The target is Ragulator complex protein LAMTOR5: MEAALEQHLEDTMKNPSIVGVLCTDSQGLSLGCCGSLSDKHAGVISILPQYAAKLTSDPTDVPVVCLESDNGIVMIQKHDHLTVAVHKVTS

The starting nanobody, numbered sequentially rather than by an antibody scheme: QLQLVESGGGLVQAGGSMRLSCAASGTVDFLGSGWHRQAPGKQRELVAKIVLDYILYDDSVKGRFTISRDNTKNTVYLQMNSLKVEDTAVYYCAAVDASDPNRLYWGQGTQVTVSS

All structures and outcomes here are computed predictions, and none has been tested experimentally.

## Mutant 1: position 54

With p.Tyr54Trp in the binder's CDR2, predicted binding is stronger. Both rings lie against target Met13, Cys34 and Gly35, and the larger indole probably covers that patch more fully. Binder Leu56 loses its contact with target Met13 along the way. This mutant becomes the parent sequence.

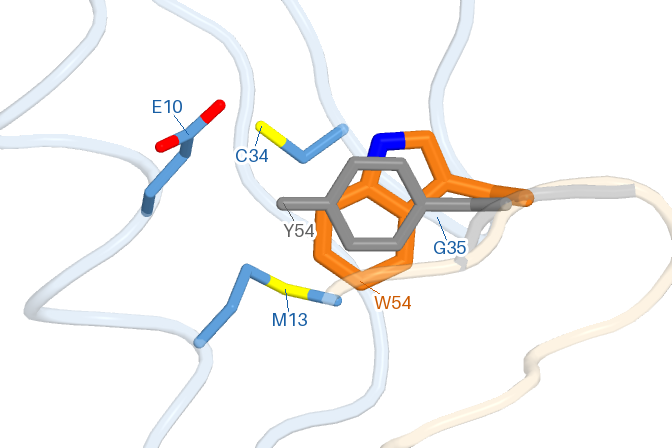
The p.Tyr54Trp change, with the old side chain in gray, the new one in orange, and target Glu10, Met13, Cys34 and Gly35 in blue. Here and below, any dashes link polar atoms that lie close in one sampled model; the discussion ignores those that don't recur across predictions.

## Mutant 2: positions 49, 54 and 96

The combination p.Lys49Trp/p.Trp54Leu/p.Val96Gln scores far below the parent sequence and has no reliable placement on the target. Previously, binder Lys49 hydrogen-bonds to the target backbone, Trp54 covers its patch, and Val96 touches target Val89. Disturbing any of these could be responsible.

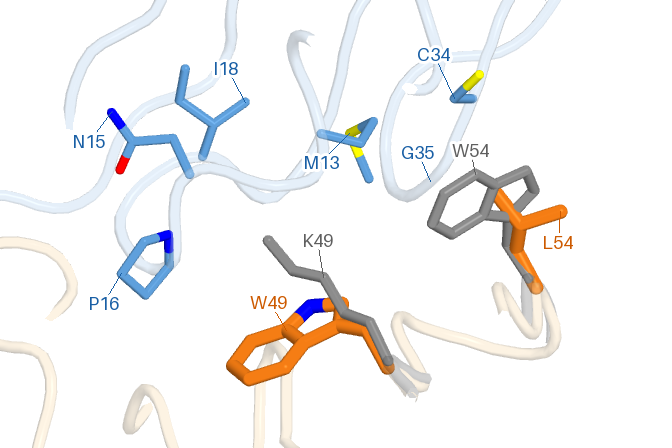
The p.Lys49Trp/p.Trp54Leu changes, overlaid on the earlier pose, with target Met13, Asn15, Ile18, Cys34 and Gly35.

## Mutant 3: positions 54, 56 and 102

Computed binding goes down sharply with p.Trp54Tyr/p.Leu56Val/p.Asn102Arg. The binder gives up the indole, shortens the side chain touching target Glu10, and replaces an asparagine that hydrogen-bonds to target Thr90. The resulting pose is uncertain, and the three effects cannot be separated.

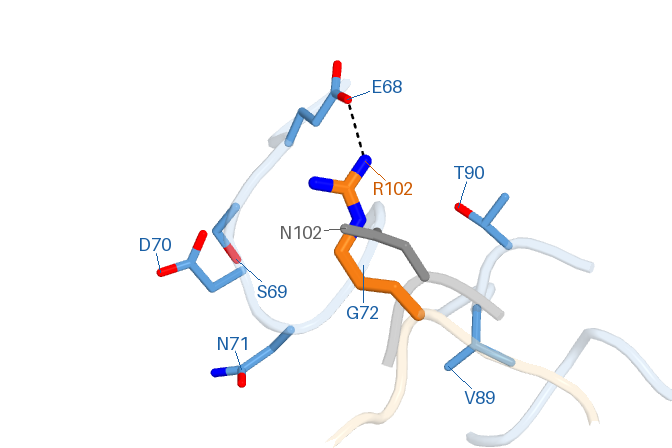
The p.Asn102Arg change with target Glu68 through Gly72, Val89 and Thr90.

## Mutant 4: position 49

On its own, p.Lys49Met comes out far behind in the prediction. The binder's lysine donates hydrogen bonds to the backbone of target Met13, Asn15 and Ile18. Methionine has similar reach but no amino group, which likely explains why no dependable pose remains.

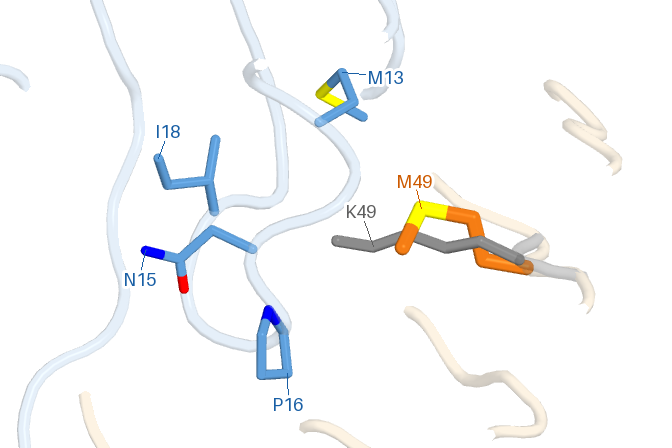
The p.Lys49Met change, overlaid on the earlier pose, with target Met13, Asn15, Pro16 and Ile18.

## Mutant 5: position 54

Predicted binding is much weaker with p.Trp54Met, and the binder's placement becomes doubtful. Methionine is hydrophobic too, but a flexible chain seems a poor substitute for a flat ring over target Met13, Cys34 and Gly35.

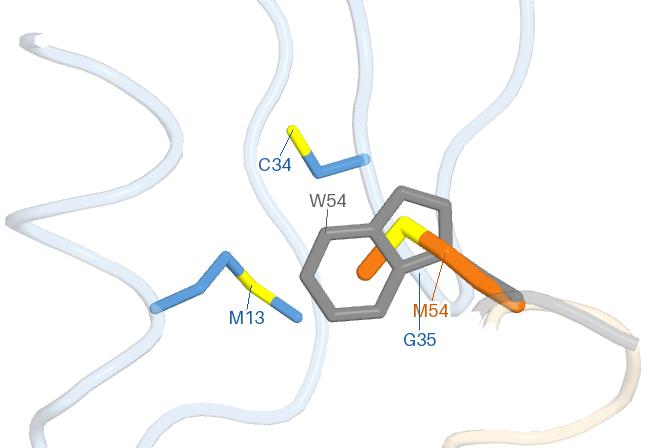
The p.Trp54Met change, superimposed on the earlier pose, beside target Met13, Cys34 and Gly35.

## Mutant 6: position 49

Taken alone, p.Lys49Trp scores far below the parent sequence, with no trustworthy pose. A bulky indole presumably cannot reproduce lysine's hydrogen bonds to the target backbone. This change would be enough to sink mutant 2, though the other two may also hurt there.

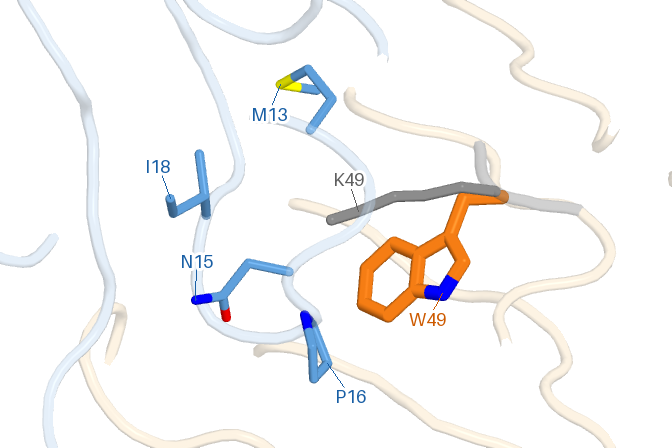
The p.Lys49Trp change, overlaid on the earlier pose, with target Met13, Asn15, Pro16 and Ile18.

## Mutant 7: positions 56, 101 and 103

Computed binding goes up with p.Leu56Met/p.Pro101Asp/p.Arg103Gln. In CDR2, Leu56 touches only target Glu10, whereas Met56 also reaches Met13 and Lys14 on the target helix.

In CDR3, Asp101 keeps proline's contact with target Asp70, now pairing like charges, and loses the one with target Asn71. Binder Gln103 hydrogen-bonds to target Thr90, in place of arginine's backbone-to-backbone bond. Between them, binder Asn102 trades its bond to target Thr90 for one to the backbone of target Asn71, and rests against that residue and target Val89. No single change can be credited, and all three enter the parent sequence.

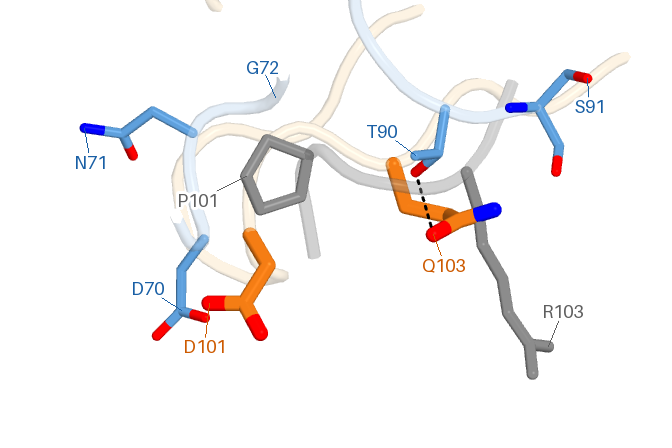
The p.Pro101Asp/p.Arg103Gln changes with target Asp70, Asn71, Gly72, Thr90 and Ser91.

## Mutant 8: position 54

The p.Trp54Ser mutant comes out behind in the prediction. Serine hydrogen-bonds to the backbone of target Gly35, which apparently repays only part of the lost ring packing. Binder Leu52 takes over from Val51 against target Ser36, and binder Gln103 loses its bond to target Thr90.

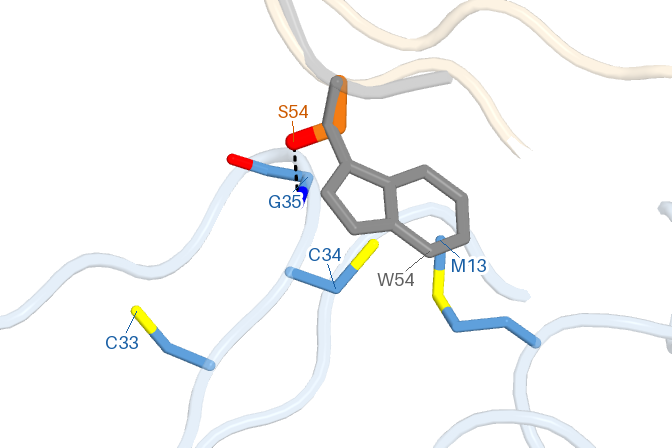
The p.Trp54Ser change beside target Met13, Cys33, Cys34 and Gly35.

## Mutant 9: positions 31, 54 and 104

With p.Leu31Gln/p.Trp54Tyr/p.Leu104Arg, predicted binding is far weaker and the pose is unreliable. In the parent sequence, Leu31 of CDR1 touches target Val19, and Leu104 of CDR3 lies against target Pro16 and Ser91. Making both polar while shrinking the ring at 54 plausibly erodes several nonpolar contacts at once.

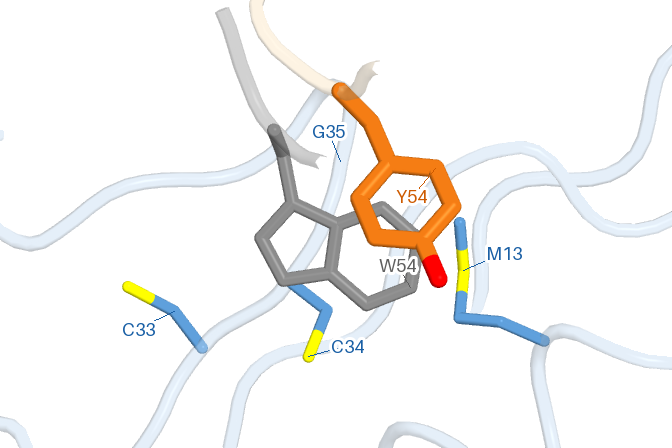
The p.Trp54Tyr change beside target Met13, Cys33, Cys34 and Gly35.

## Mutant 10: positions 51, 54 and 104

The triple change p.Val51Tyr/p.Trp54Leu/p.Leu104Tyr scores far below the parent sequence and yields no convincing complex. Binder Val51 sits against target Val19, Gly35 and Ser36, where tyrosine may not fit. The lost indole or the added bulk at binder position 104 could matter as well.

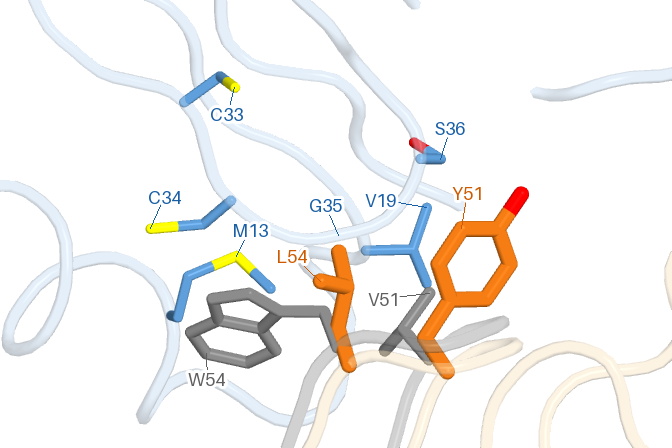
The p.Val51Tyr/p.Trp54Leu changes, overlaid on the earlier pose, with target Met13, Val19 and Cys33 through Ser36.

## Mutant 11: position 54

Computed binding drops steeply with p.Trp54Ile, leaving the placement unresolved. Isoleucine branches close to the backbone and probably cannot spread across target Met13, Cys34 and Gly35 as the indole does.

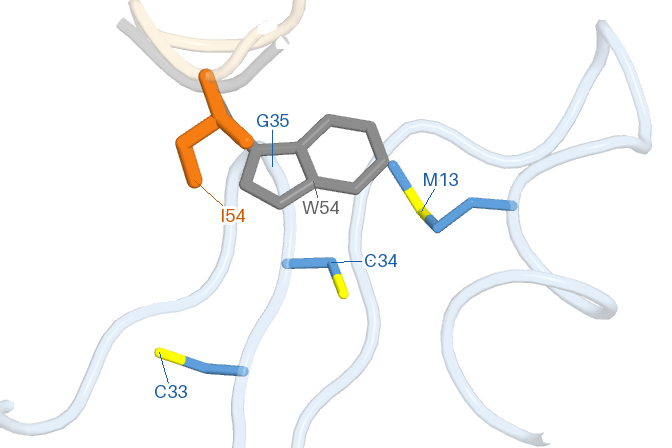
The p.Trp54Ile change, superimposed on the earlier pose, with target Met13 and Cys33 through Gly35.

## Mutant 12: position 54

By itself, p.Trp54Leu comes out far behind in the prediction, again without a dependable pose. Moving the branch outward does not help, suggesting that this patch needs more than hydrophobicity. This change alone could account for mutant 10.

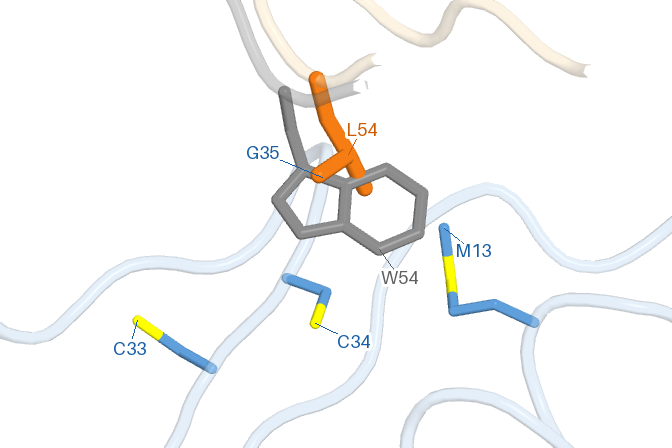
The p.Trp54Leu change with target Met13 and Cys33 through Gly35.

## Mutant 13: position 104

Predicted binding is weaker with p.Leu104Phe. Like leucine, phenylalanine touches target Pro16 and Ser91 and keeps the backbone hydrogen bond with target Thr90, so its own contacts do not explain the drop. The ring may nudge CDR3, since binder Asp101 stops packing against target Asp70 and binder Gln103 loses its bond to target Thr90.

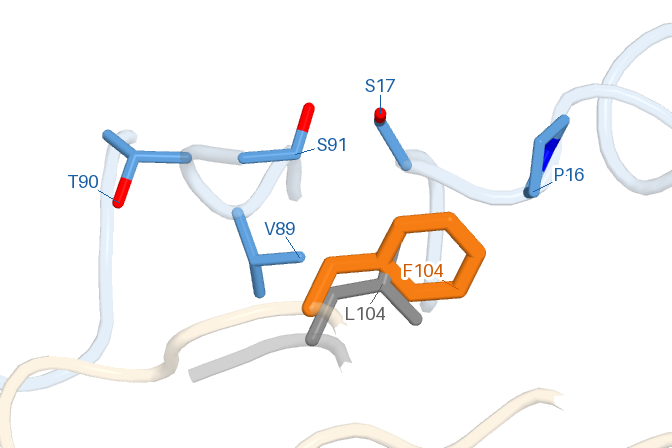
The p.Leu104Phe change among target Pro16, Ser17, Val89, Thr90 and Ser91.

## Mutant 14: position 54

The p.Trp54Val mutant scores far below the parent sequence and cannot be placed reliably. Valine offers neither a broad ring nor a hydrogen-bonding side chain. Size alone is an unlikely explanation, because the smaller serine costs less.

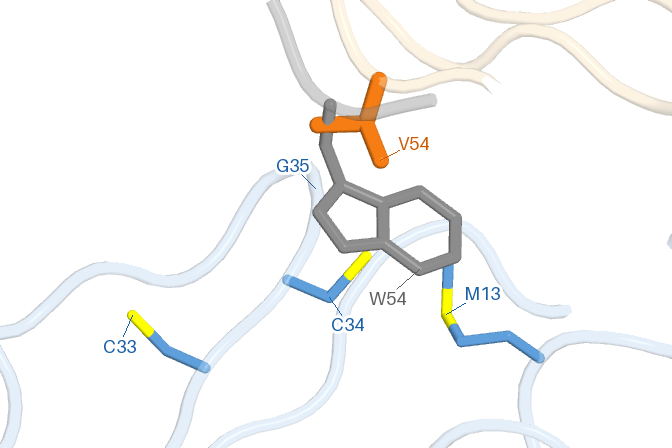
The p.Trp54Val change with target Met13 and Cys33 through Gly35.

## Mutant 15: position 51

With p.Val51Trp, computed binding goes down a long way and no clear pose emerges. Valine fits against target Val19, Gly35 and Ser36, and an indole in that space probably holds CDR2 off the surface.

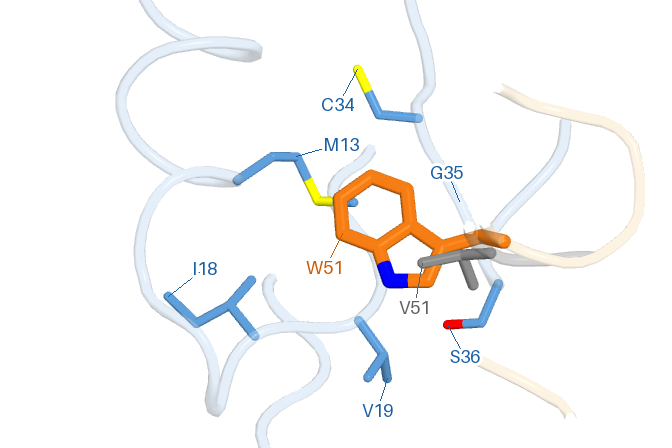
The p.Val51Trp change, overlaid on the earlier pose, with target Met13, Ile18, Val19 and Cys34 through Ser36.

## Mutant 16: position 102

The p.Asn102Lys mutant comes out behind in the prediction. Lysine forms a salt bridge with target Glu68, hydrogen-bonds to the backbone of target Ser69, and touches target Asp70 and Gly72. However, asparagine's contacts with target Asn71 and Val89 disappear, binder Asp101 leaves target Asp70, and binder Gln103 loses its bond to target Thr90. The old loop arrangement seems worth more than the new salt bridge.

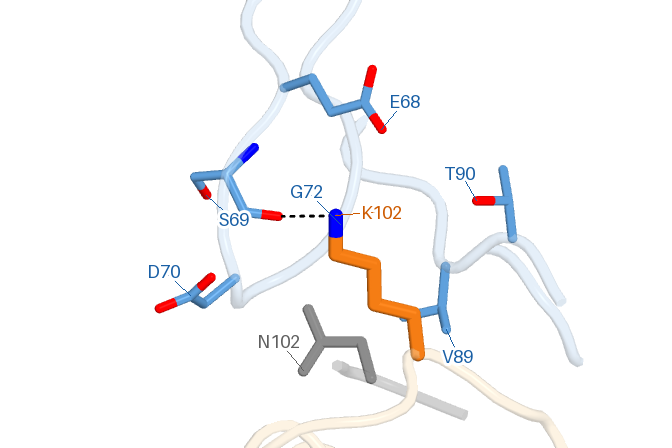
The p.Asn102Lys change, with the old binder overlaid on the new pose, near target Glu68, Ser69, Asp70, Gly72 and Val89.

## Mutant 17: positions 98, 101 and 103

For p.Ala98Ser/p.Asp101Pro/p.Gln103Arg, predicted binding is weaker. Binder Ser98 only grazes target Asn71, where alanine has no steady contact. Binder Pro101 again meets target Asp70 and Asn71, but Arg103 finds no lasting partner, and binder Asn102 loses its hold on target Asn71 and Val89. This hints that the CDR3 changes in mutant 7 contribute, although the added serine clouds the comparison.

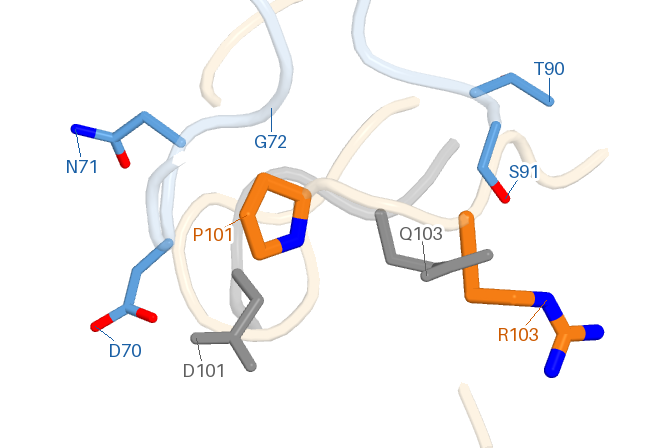
The p.Asp101Pro/p.Gln103Arg changes with target Asp70, Asn71, Gly72, Thr90 and Ser91.

## Mutant 18: position 101

The p.Asp101Asn mutant scores above the parent sequence and replaces it. Asparagine has nearly the shape of aspartate and keeps the contact with target Asp70. The gain most likely comes from removing the repulsion between two neighboring negative charges.

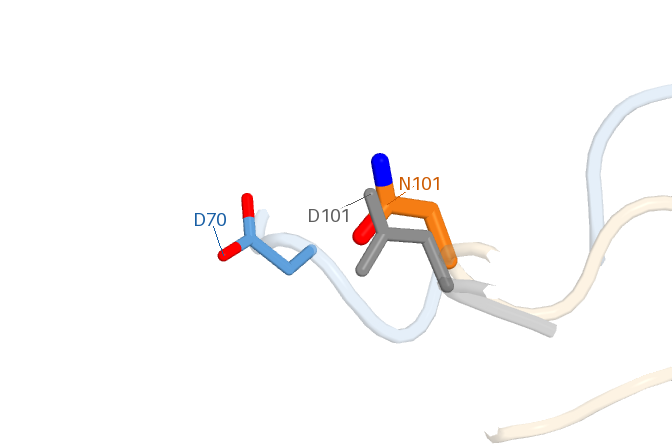
The p.Asp101Asn change next to target Asp70.

## What the predictions favor

Mutant 18 is the best overall, carrying p.Tyr54Trp/p.Leu56Met/p.Pro101Asn/p.Arg103Gln relative to the start. Its predicted binding is far stronger than the starting nanobody's, and its interface is modelled with moderate confidence.

Its sequence: QLQLVESGGGLVQAGGSMRLSCAASGTVDFLGSGWHRQAPGKQRELVAKIVLDWIMYDDSVKGRFTISRDNTKNTVYLQMNSLKVEDTAVYYCAAVDASDNNQLYWGQGTQVTVSS

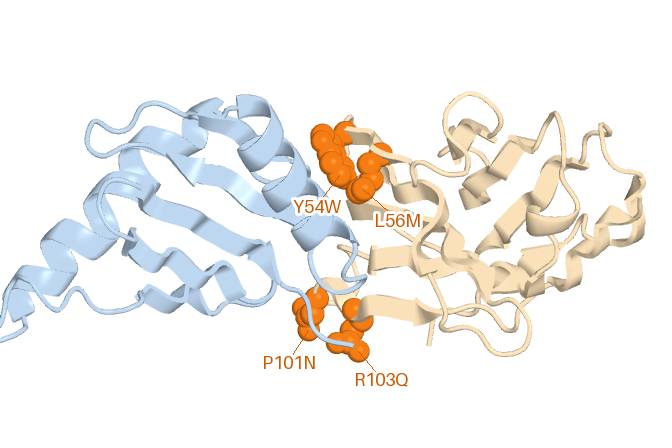
The final complex, with the target in pale blue, the binder in pale orange, and side chains that differ from the start as orange spheres.

In the binder's CDR2, the predictions favor lysine at 49 to bond with the target backbone, compact valine at 51, and tryptophan at 54 over target Met13, Cys34 and Gly35. Methionine at 56 lies against target Glu10 and Met13, though its benefit is never isolated.

In CDR3, they favor neutral asparagine at 101 beside target Asp70, asparagine at 102 against target Asn71 and Val89, and leucine at 104 on target Pro16 and Ser91. The case for binder Gln103 is less clear, as it has no steady contact in the final model. Binder Leu31, His36, Leu46, Val96 and Trp106 complete the interface, but none is varied alone.

The single changes with the largest predicted cost are hydrophobic replacements for Lys49, a bulky ring at 51, and aliphatic side chains at 54. Serine at 54, a negative charge at 101, lysine at 102 and phenylalanine at 104 cost less, but the predictions disfavor them too.